# Tuning a nanobody against a Marseillevirus protein

The surface this nanobody covers combines a helix with exposed hydrophobic and basic side chains, a short loop, the edge of a strand and part of the C-terminal region. It belongs to the Bacteriophage T5 Orf172 DNA-binding domain-containing protein from Marseillevirus. Nothing here rests on measurement: every structure and every outcome is a prediction.

Target sequence: MGHVYLVSKPCFAENVVKVGKTESLVCRMRSYGKGATWYRICFTKDCHAKEKEIIKAFSKNFSLVEGNEYFSVSSVEEAIRIFDSTVTCTFTQEEDAPLF

Starting nanobody: EVQLVESGGGTVQPGGSLRLSCEVSGTFIRIALMGWDRQAPGKQRELVATITNGGTINYADSVKGRFAISRDKDKNTVYLEMNNLKPEDTAVYYCDVIIKDLILGPHGFSWGQGTQVTVSS

Structure prediction before any mutation:
């Protein structure tokens, strides 16, 4: 049980985003700081497996900048579209229980 | 933009009680989660309690049975009732919020300046 997410920070270059997962959403969000922009947060039963699926999809469409999780994307909108095609989840379904 | 103002901190003797408040203001679509974390001297910041928009509550094990989180949705205010306080509870307490500031847009995480709680004899 956990979340997969798509996030950027002010210190990232333009159109660089990170794909990640967490089993402790609040702690993870705090570690990124106040200025982070969380384009998507999706609750999933197996966040480890789901993150791998998203990273695989991003690797086919975008360039890695650093490690396995940072991508230089053509646009944030395109990154969101690919994320959404891999993960069918809205925060609103789990809005009242983001820690499930 | 979101502002958080914590209040209610202070110095108490062991076994005492305090009630923290935090009011959230600014521009946002909704608050998804409100909560409290704390940072003691020389320690990492740790989550204390959370409450979701739907009322789901979670506590750190170290405060279960002693602390109670609640909120007033109409005022966008979260409270932390702290009872049977111990020296180990001495920390700066921060109010946290997860917000959604656009209908289909991103989420943000923010916290306030913090309020000092000191438990000493």
């Amino acid at each position: 049980m956990g979340h997969v997410y798509l996030v950027s920070k002010p210190c990232f270059a333009e159109n660089v985003v990170k794909v990640g997962k967490t089993e402790s959403l609040v702690c993870r969000m705090r570690s990124y700081g106040k200025g982070a922009t969380w384009y998507r947060i999706c609750f999933t039963k197996d966040c480890h497996a789901k993150e791998k699926e998203i990273i695989k999809a991003f690797s086919k469409n975008f360039s890695l900048v650093e490690g396995n999780e940072y991508f230089s994307v053509s646009s944030v909108e395109e990154a969101i579209r690919i994320f959404d095609s891999t993960v069918t989840c809205t925060f609103t379904q789990e809005e009242d229980a983001p820690l499930f | 933009e979101v502002q958080l103002v914590e209040s209610g901190g202070g110095t108490v003797q062991p076994g005492g009680s305090l009630r923290l408040s935090c009011e959230v203001s600014g521009t946002f679509i909704r608050i998804a989660l409100m909560g409290w974390d704390r940072q003691a001297p020389g320690k990492q910041r740790e989550l204390v309690a959370t409450i979701t928009n739907g009322g789901t509550i979670n506590y750190a094990d170290s405060v279960k049975g002693r602390f109670a989180i609640s909120r007033d949705k109409d005022k966008n205010t979260v409270y932390l009732e702290m009872n049977n306080l111990k020296p180990e509870d001495t920390a700066v307490y921060y109010c946290d919020v997860i917000i959604k500031d656009l209908i289909l847009g991103p989420h943000g995480f923010s916290w306030g300046q913090g309020t000092q709680v000191t438990v000493s004899s």

Residues are numbered sequentially along each chain, not by an antibody scheme. CDR1, CDR2 and CDR3 are the binder's variable loops, and the framework is the scaffold that holds them. Each variant is made from, and compared with, the best design so far, called the baseline.

## 1. S110R

What happens when S110R places an arginine in the binder's CDR3? The variant is predicted to bind more weakly, so the starting design remains the baseline. Ser110 only grazes target Lys34, and with arginine the complex cannot be modelled reliably. A long, positive side chain beside a lysine may cause repulsion or crowding.

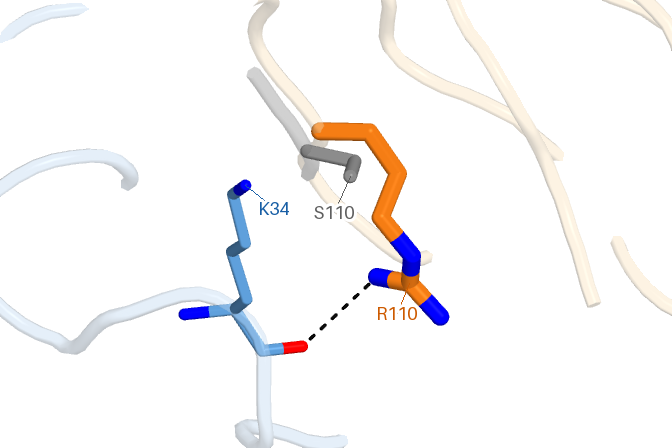
S110R is shown beside target Lys34, with the old side chain in gray, the new one in orange and the target in blue. Each close-up shows one of several predicted models, with close polar atoms joined by dashes; the text follows the consensus of the predictions, so the two can differ.

## 2. F109G

How does the binder respond when F109G removes a CDR3 side chain? It is expected to be a weaker binder, and the substitution is dropped. Phe109 rests against Val26, Met29 and Arg30 on the target helix, while the glycine variant finds no dependable placement. Glycine probably leaves this patch uncovered and may also loosen the loop.

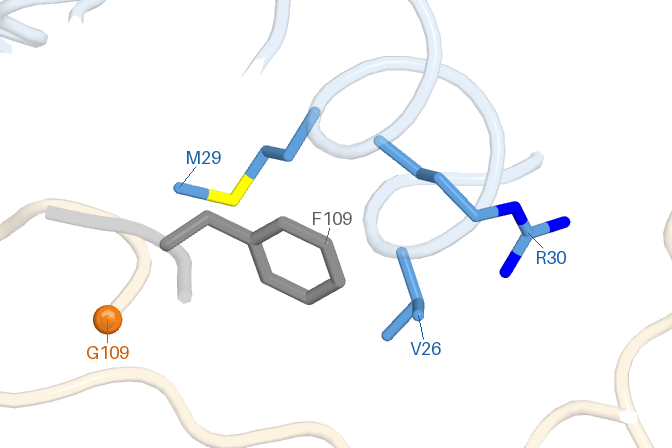
F109G is laid onto the earlier design's pose, with target Val26, Met29 and Arg30.

## 3. D101N

What does D101N, an acid-to-amide exchange in CDR3, do? This variant is predicted to bind far more tightly and becomes the baseline. Neither Asp101 nor Asn101 keeps a steady contact with the target, so contacts do not explain the gain. Removing the charge might alter the loop's shape or its longer-range electrostatics.

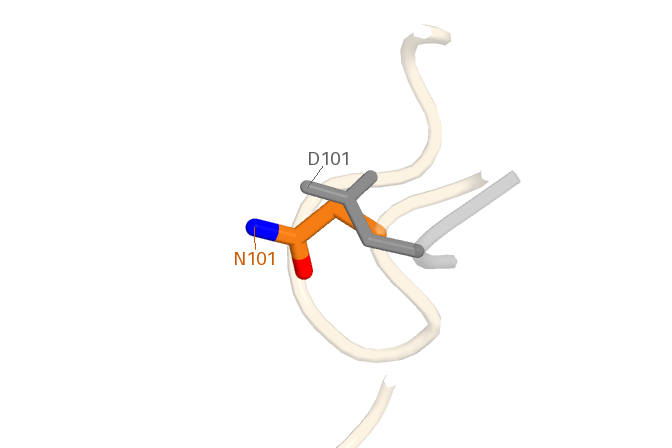
D101N is shown with no target residue close enough to be drawn.

## 4. F109N

With Asn101 in place, how does F109N fare? Predicted binding is much weaker, and the baseline stands. The phenyl ring that covers target Val26, Met29 and Arg30 gives way to a small amide, and no trustworthy pose emerges. Asparagine prefers water or hydrogen-bond partners, which likely makes it a poor match for this largely nonpolar patch.

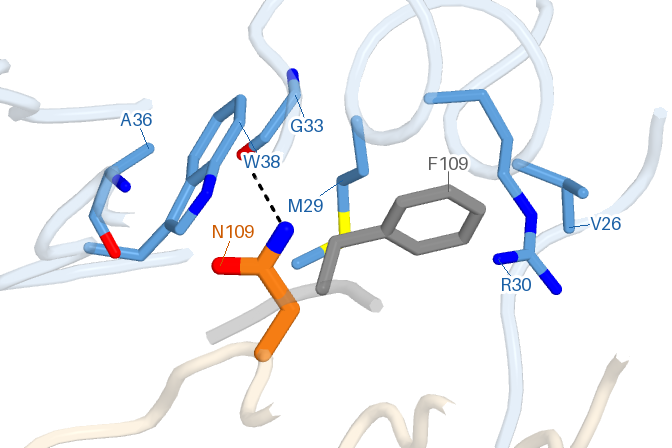
F109N appears among target Val26, Met29, Arg30, Gly33, Ala36 and Trp38.

## 5. R30N, L33K and K100Q

What follows from combining R30N and L33K in CDR1 with K100Q in CDR3? The result is expected to be a far weaker binder and is set aside. In the baseline, binder Arg30 and Lys100 just brush target Glu94, while binder Leu33 lies against target Val26. The variant's position on the target is uncertain. Putting a charge beside a valine is a plausible cost, as is removing two positive charges near a glutamate, but these effects cannot be separated.

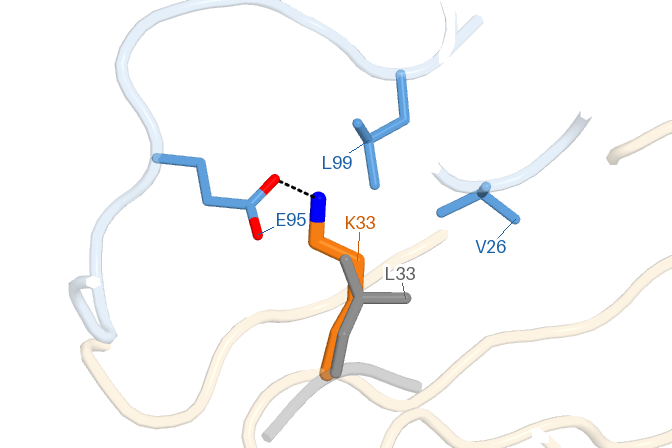
L33K is shown with target Val26, Glu95 and Leu99.

## 6. A32L, H107Y and G108A

And if three residues grow at once, through A32L in CDR1 and H107Y and G108A in CDR3? The variant is predicted to bind more tightly, and all three are carried forward.

Tyr107 keeps the histidine's backbone-to-backbone hydrogen bond with target Trp38 and its contact with target Ile41, and now also packs against Trp38. Leu32 lightly touches target Leu99, where alanine has no lasting contact. Ala108, like the glycine before it, skims target Met29, Ala36 and Trp38. Added aromatic packing or a stiffer loop could help, though no single substitution can take the credit.

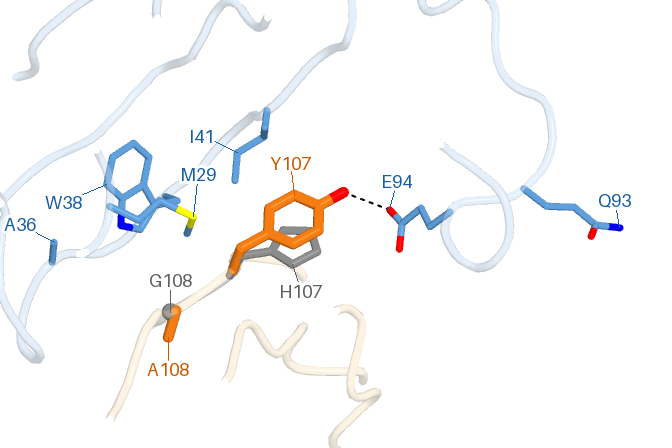
H107Y and G108A are shown with target Met29, Ala36, Trp38, Ile41, Gln93 and Glu94.

## 7. F109T

How does a short, branched side chain serve in CDR3, as F109T? The variant is predicted to bind much more weakly, so phenylalanine stays. Thr109 reaches target Met29 but no longer Val26 or Arg30. In the binder's framework, Leu47 also loses target Val26, and Arg45 parts from target Arg30. Even the separation of those like charges does not make up the loss, which suggests that the ring helps seat the framework on the helix.

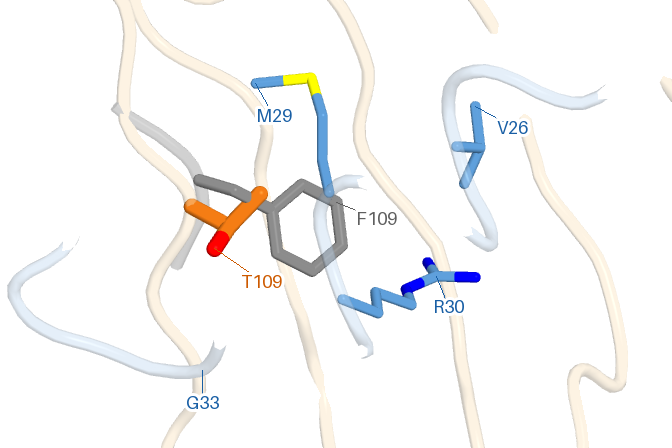
F109T is drawn with target Val26, Met29, Arg30 and Gly33.

## 8. L33I, T50F and F109Y

What about one substitution in each CDR: L33I, T50F and F109Y? This is expected to be a much weaker binder, and none of them is kept.

Tyr109 still meets target Met29 and Arg30, and Ile33 still meets target Phe100, but both positions lose target Val26. That valine instead contacts binder Ile98 and Phe50, whose threonine predecessor hardly reaches it. Binder Arg45 and Leu47 again lose their packing on the helix. The added hydroxyl or the new ring may disturb the fit around Val26, but neither is tested alone.

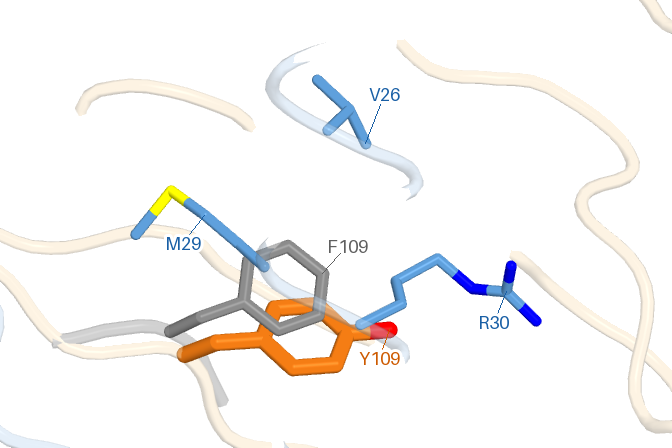
F109Y is shown next to target Val26, Met29 and Arg30.

## 9. N53S

Does N53S, in CDR2, make a difference? Predicted binding is about the same, and the baseline is retained. Neither asparagine nor serine holds a contact with the target, so this exchange of small polar residues probably has little to act on.

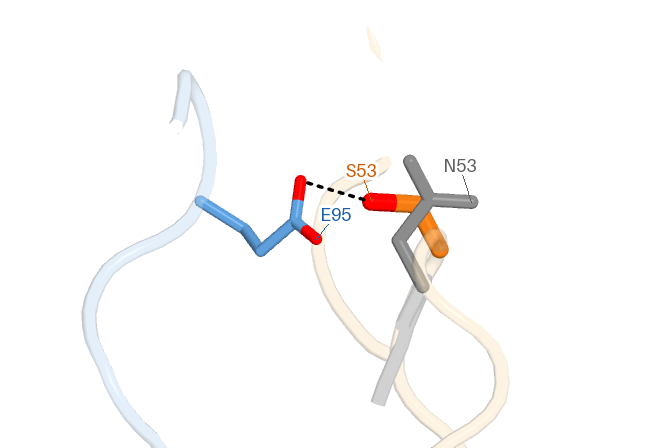
N53S is drawn with target Glu95.

## 10. P106T

What happens when P106T replaces the proline in CDR3? The variant is expected to be a stronger binder and takes over as the baseline. Both residues lie against Thr37 and Tyr39 on the target strand, so the contact partners alone do not explain it. Threonine favors extended backbones and may help the loop align with the strand, next to the hydrogen bond made by binder Tyr107.

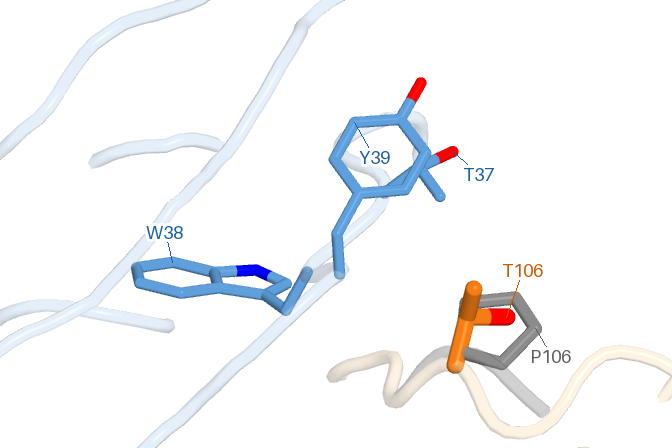
P106T appears alongside target Thr37, Trp38 and Tyr39.

## 11. F109N

Now that the neighboring CDR3 residues have changed, how does F109N behave? It is again predicted to bind more weakly, though by a smaller margin, and is not adopted. Asn109 retains target Arg30 but loses Val26 and Met29. The binder shifts: its Ile98 picks up target Val26, while its Arg45 and Leu47 lose their packing on the helix. The amide seems unable to supply the ring's broad nonpolar face.

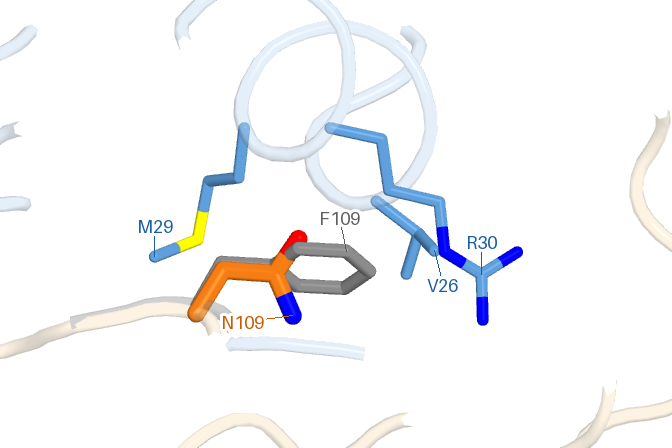
F109N is shown with target Val26, Met29 and Arg30.

## 12. M34R

What does a new charge in CDR1, from M34R, bring? Modelled binding is essentially unchanged, and Met34 stays. Neither side chain consistently touches the target. Elsewhere, binder Ile98 gains a contact with target Phe91 and binder Tyr107 with target Arg40, a reminder that extra contacts need not mean tighter predicted binding.

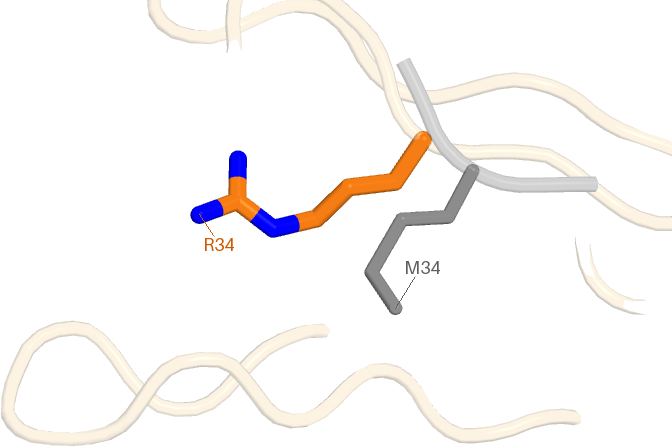
M34R is shown with no target residue near enough to be drawn.

## 13. T52V, I98S and Y107L

How do T52V in CDR2 and I98S and Y107L in CDR3 work together? The variant is predicted to bind far more weakly and is discarded.

In the baseline, binder Thr52 and Ile98 both meet target Phe100, and Ile98 also meets target Met29. Binder Tyr107 hydrogen-bonds to the backbone of target Trp38 and nestles against Trp38, Ile41 and Phe91. No reliable complex is obtained for the variant. Losing both a hydrophobic side chain and an aromatic ring from CDR3 is a likely cause, although each substitution's share is unknown.

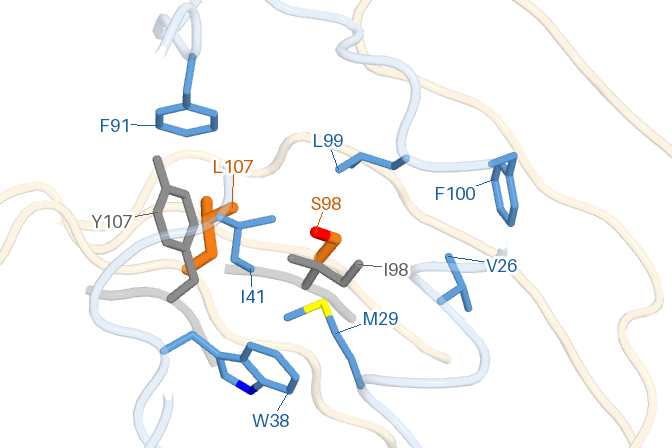
Y107L and I98S are shown with target Val26, Met29, Trp38, Ile41, Phe91, Leu99 and Phe100.

## 14. I98A, T106V and Y107S

What if CDR3 instead receives I98A, T106V and Y107S? A weaker binder is expected, so the baseline holds.

Ala98 loses target Phe100 and scarcely reaches Met29, while Val106 keeps target Thr37 and Tyr39. Ser107 preserves the backbone hydrogen bond to target Trp38 but none of the tyrosine's packing. The binder moves, bringing its Leu47 onto target Cys27 and its Thr50 onto target Val26. The hydrogen bond and these new contacts apparently cannot replace the bulk lost at binder positions 98 and 107.

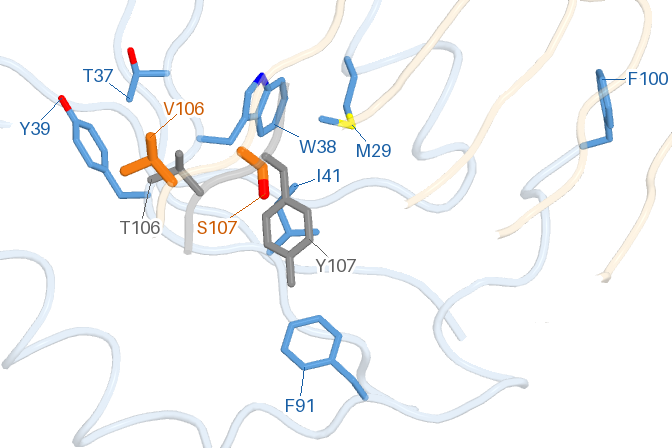
Y107S and T106V appear with target Met29, Thr37, Trp38, Tyr39, Ile41, Phe91 and Phe100.

## 15. T56V, I103V and L104R

Where do T56V in CDR2 and I103V and L104R in CDR3 lead? The variant is predicted to bind about as tightly as the baseline, which stays in place. None of these positions has a stable target contact before or after, although binder Leu32 gains one with target Leu99. Their lack of engagement may explain why even a new charge is tolerated.

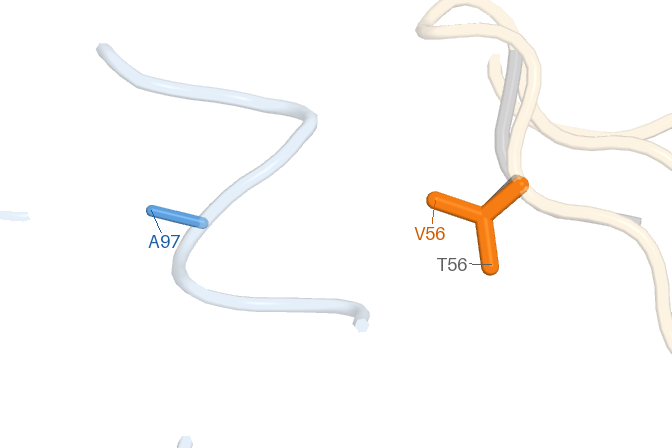
T56V is drawn with target Ala97.

## 16. G54E

What is the effect of G54E, which adds an acid to CDR2? Expected binding hardly changes, and glycine is kept. Gly54 has no persistent contact, and Glu54 only brushes target Ala97. Binder Leu32 settles against target Leu99 and binder Lys100 against target Asp96, but these additions seem too peripheral to matter.

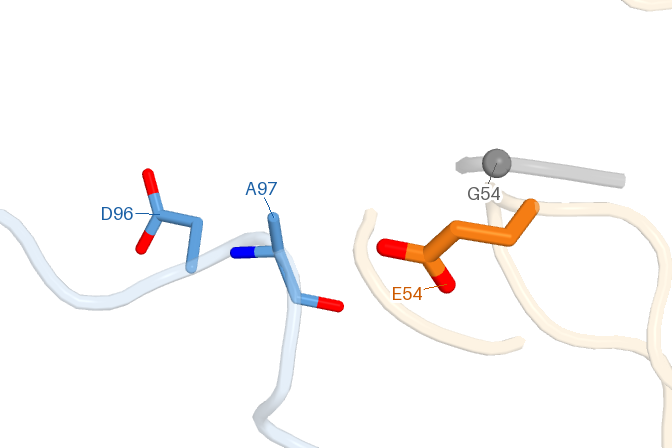
G54E is shown near target Asp96 and Ala97.

## The resulting design

The best design overall is variant 10, which carries A32L, D101N, P106T, H107Y and G108A. It is predicted to bind far more tightly than the starting nanobody, and its interface is modelled with confidence.

Final sequence: EVQLVESGGGTVQPGGSLRLSCEVSGTFIRILLMGWDRQAPGKQRELVATITNGGTINYADSVKGRFAISRDKDKNTVYLEMNNLKPEDTAVYYCDVIIKNLILGTYAFSWGQGTQVTVSS

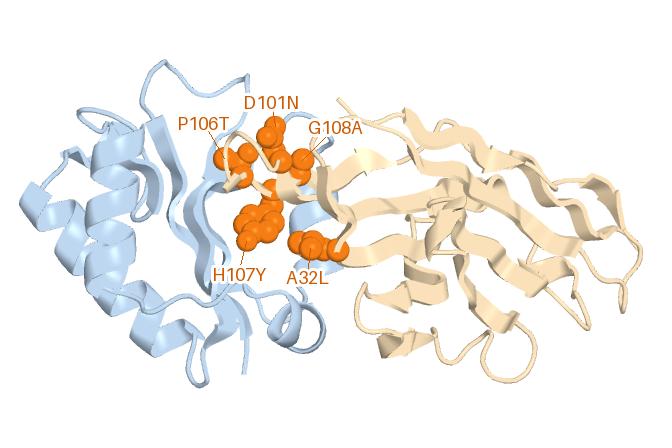
The whole final complex is shown with the target in pale blue, the binder in pale orange and the side chains that differ from the start as orange spheres.

## What this target wants from a binder

On the target helix, the predictions favor phenylalanine at binder position 109, covering Val26, Met29 and Arg30. Around it, binder Leu33 and Leu47 meet target Val26. Binder Asp37 forms a salt bridge with target Arg30, and binder Trp111 lies over target Arg30, Gly33 and Lys34, although no variant tests these framework residues.

Along the target strand, the predictions favor threonine over proline at binder position 106. They also point to an aromatic residue at 107, pairing a backbone hydrogen bond with packing against target Trp38, Ile41 and Phe91, and to a sizeable hydrophobe at 98 for target Met29 and Phe100. Both of those preferences are inferred from combined substitutions. At binder position 101, neutral asparagine is strongly favored over aspartate despite having no steady contact.

The substitutions tried at binder positions 34, 53, 54, 56, 103 and 104 leave predicted binding much as it is. The changes to avoid in the binder are small or polar residues at 109, arginine at 110, shrinking 98 and 107 together, and the combinations that bring a charge or extra bulk up against target Val26.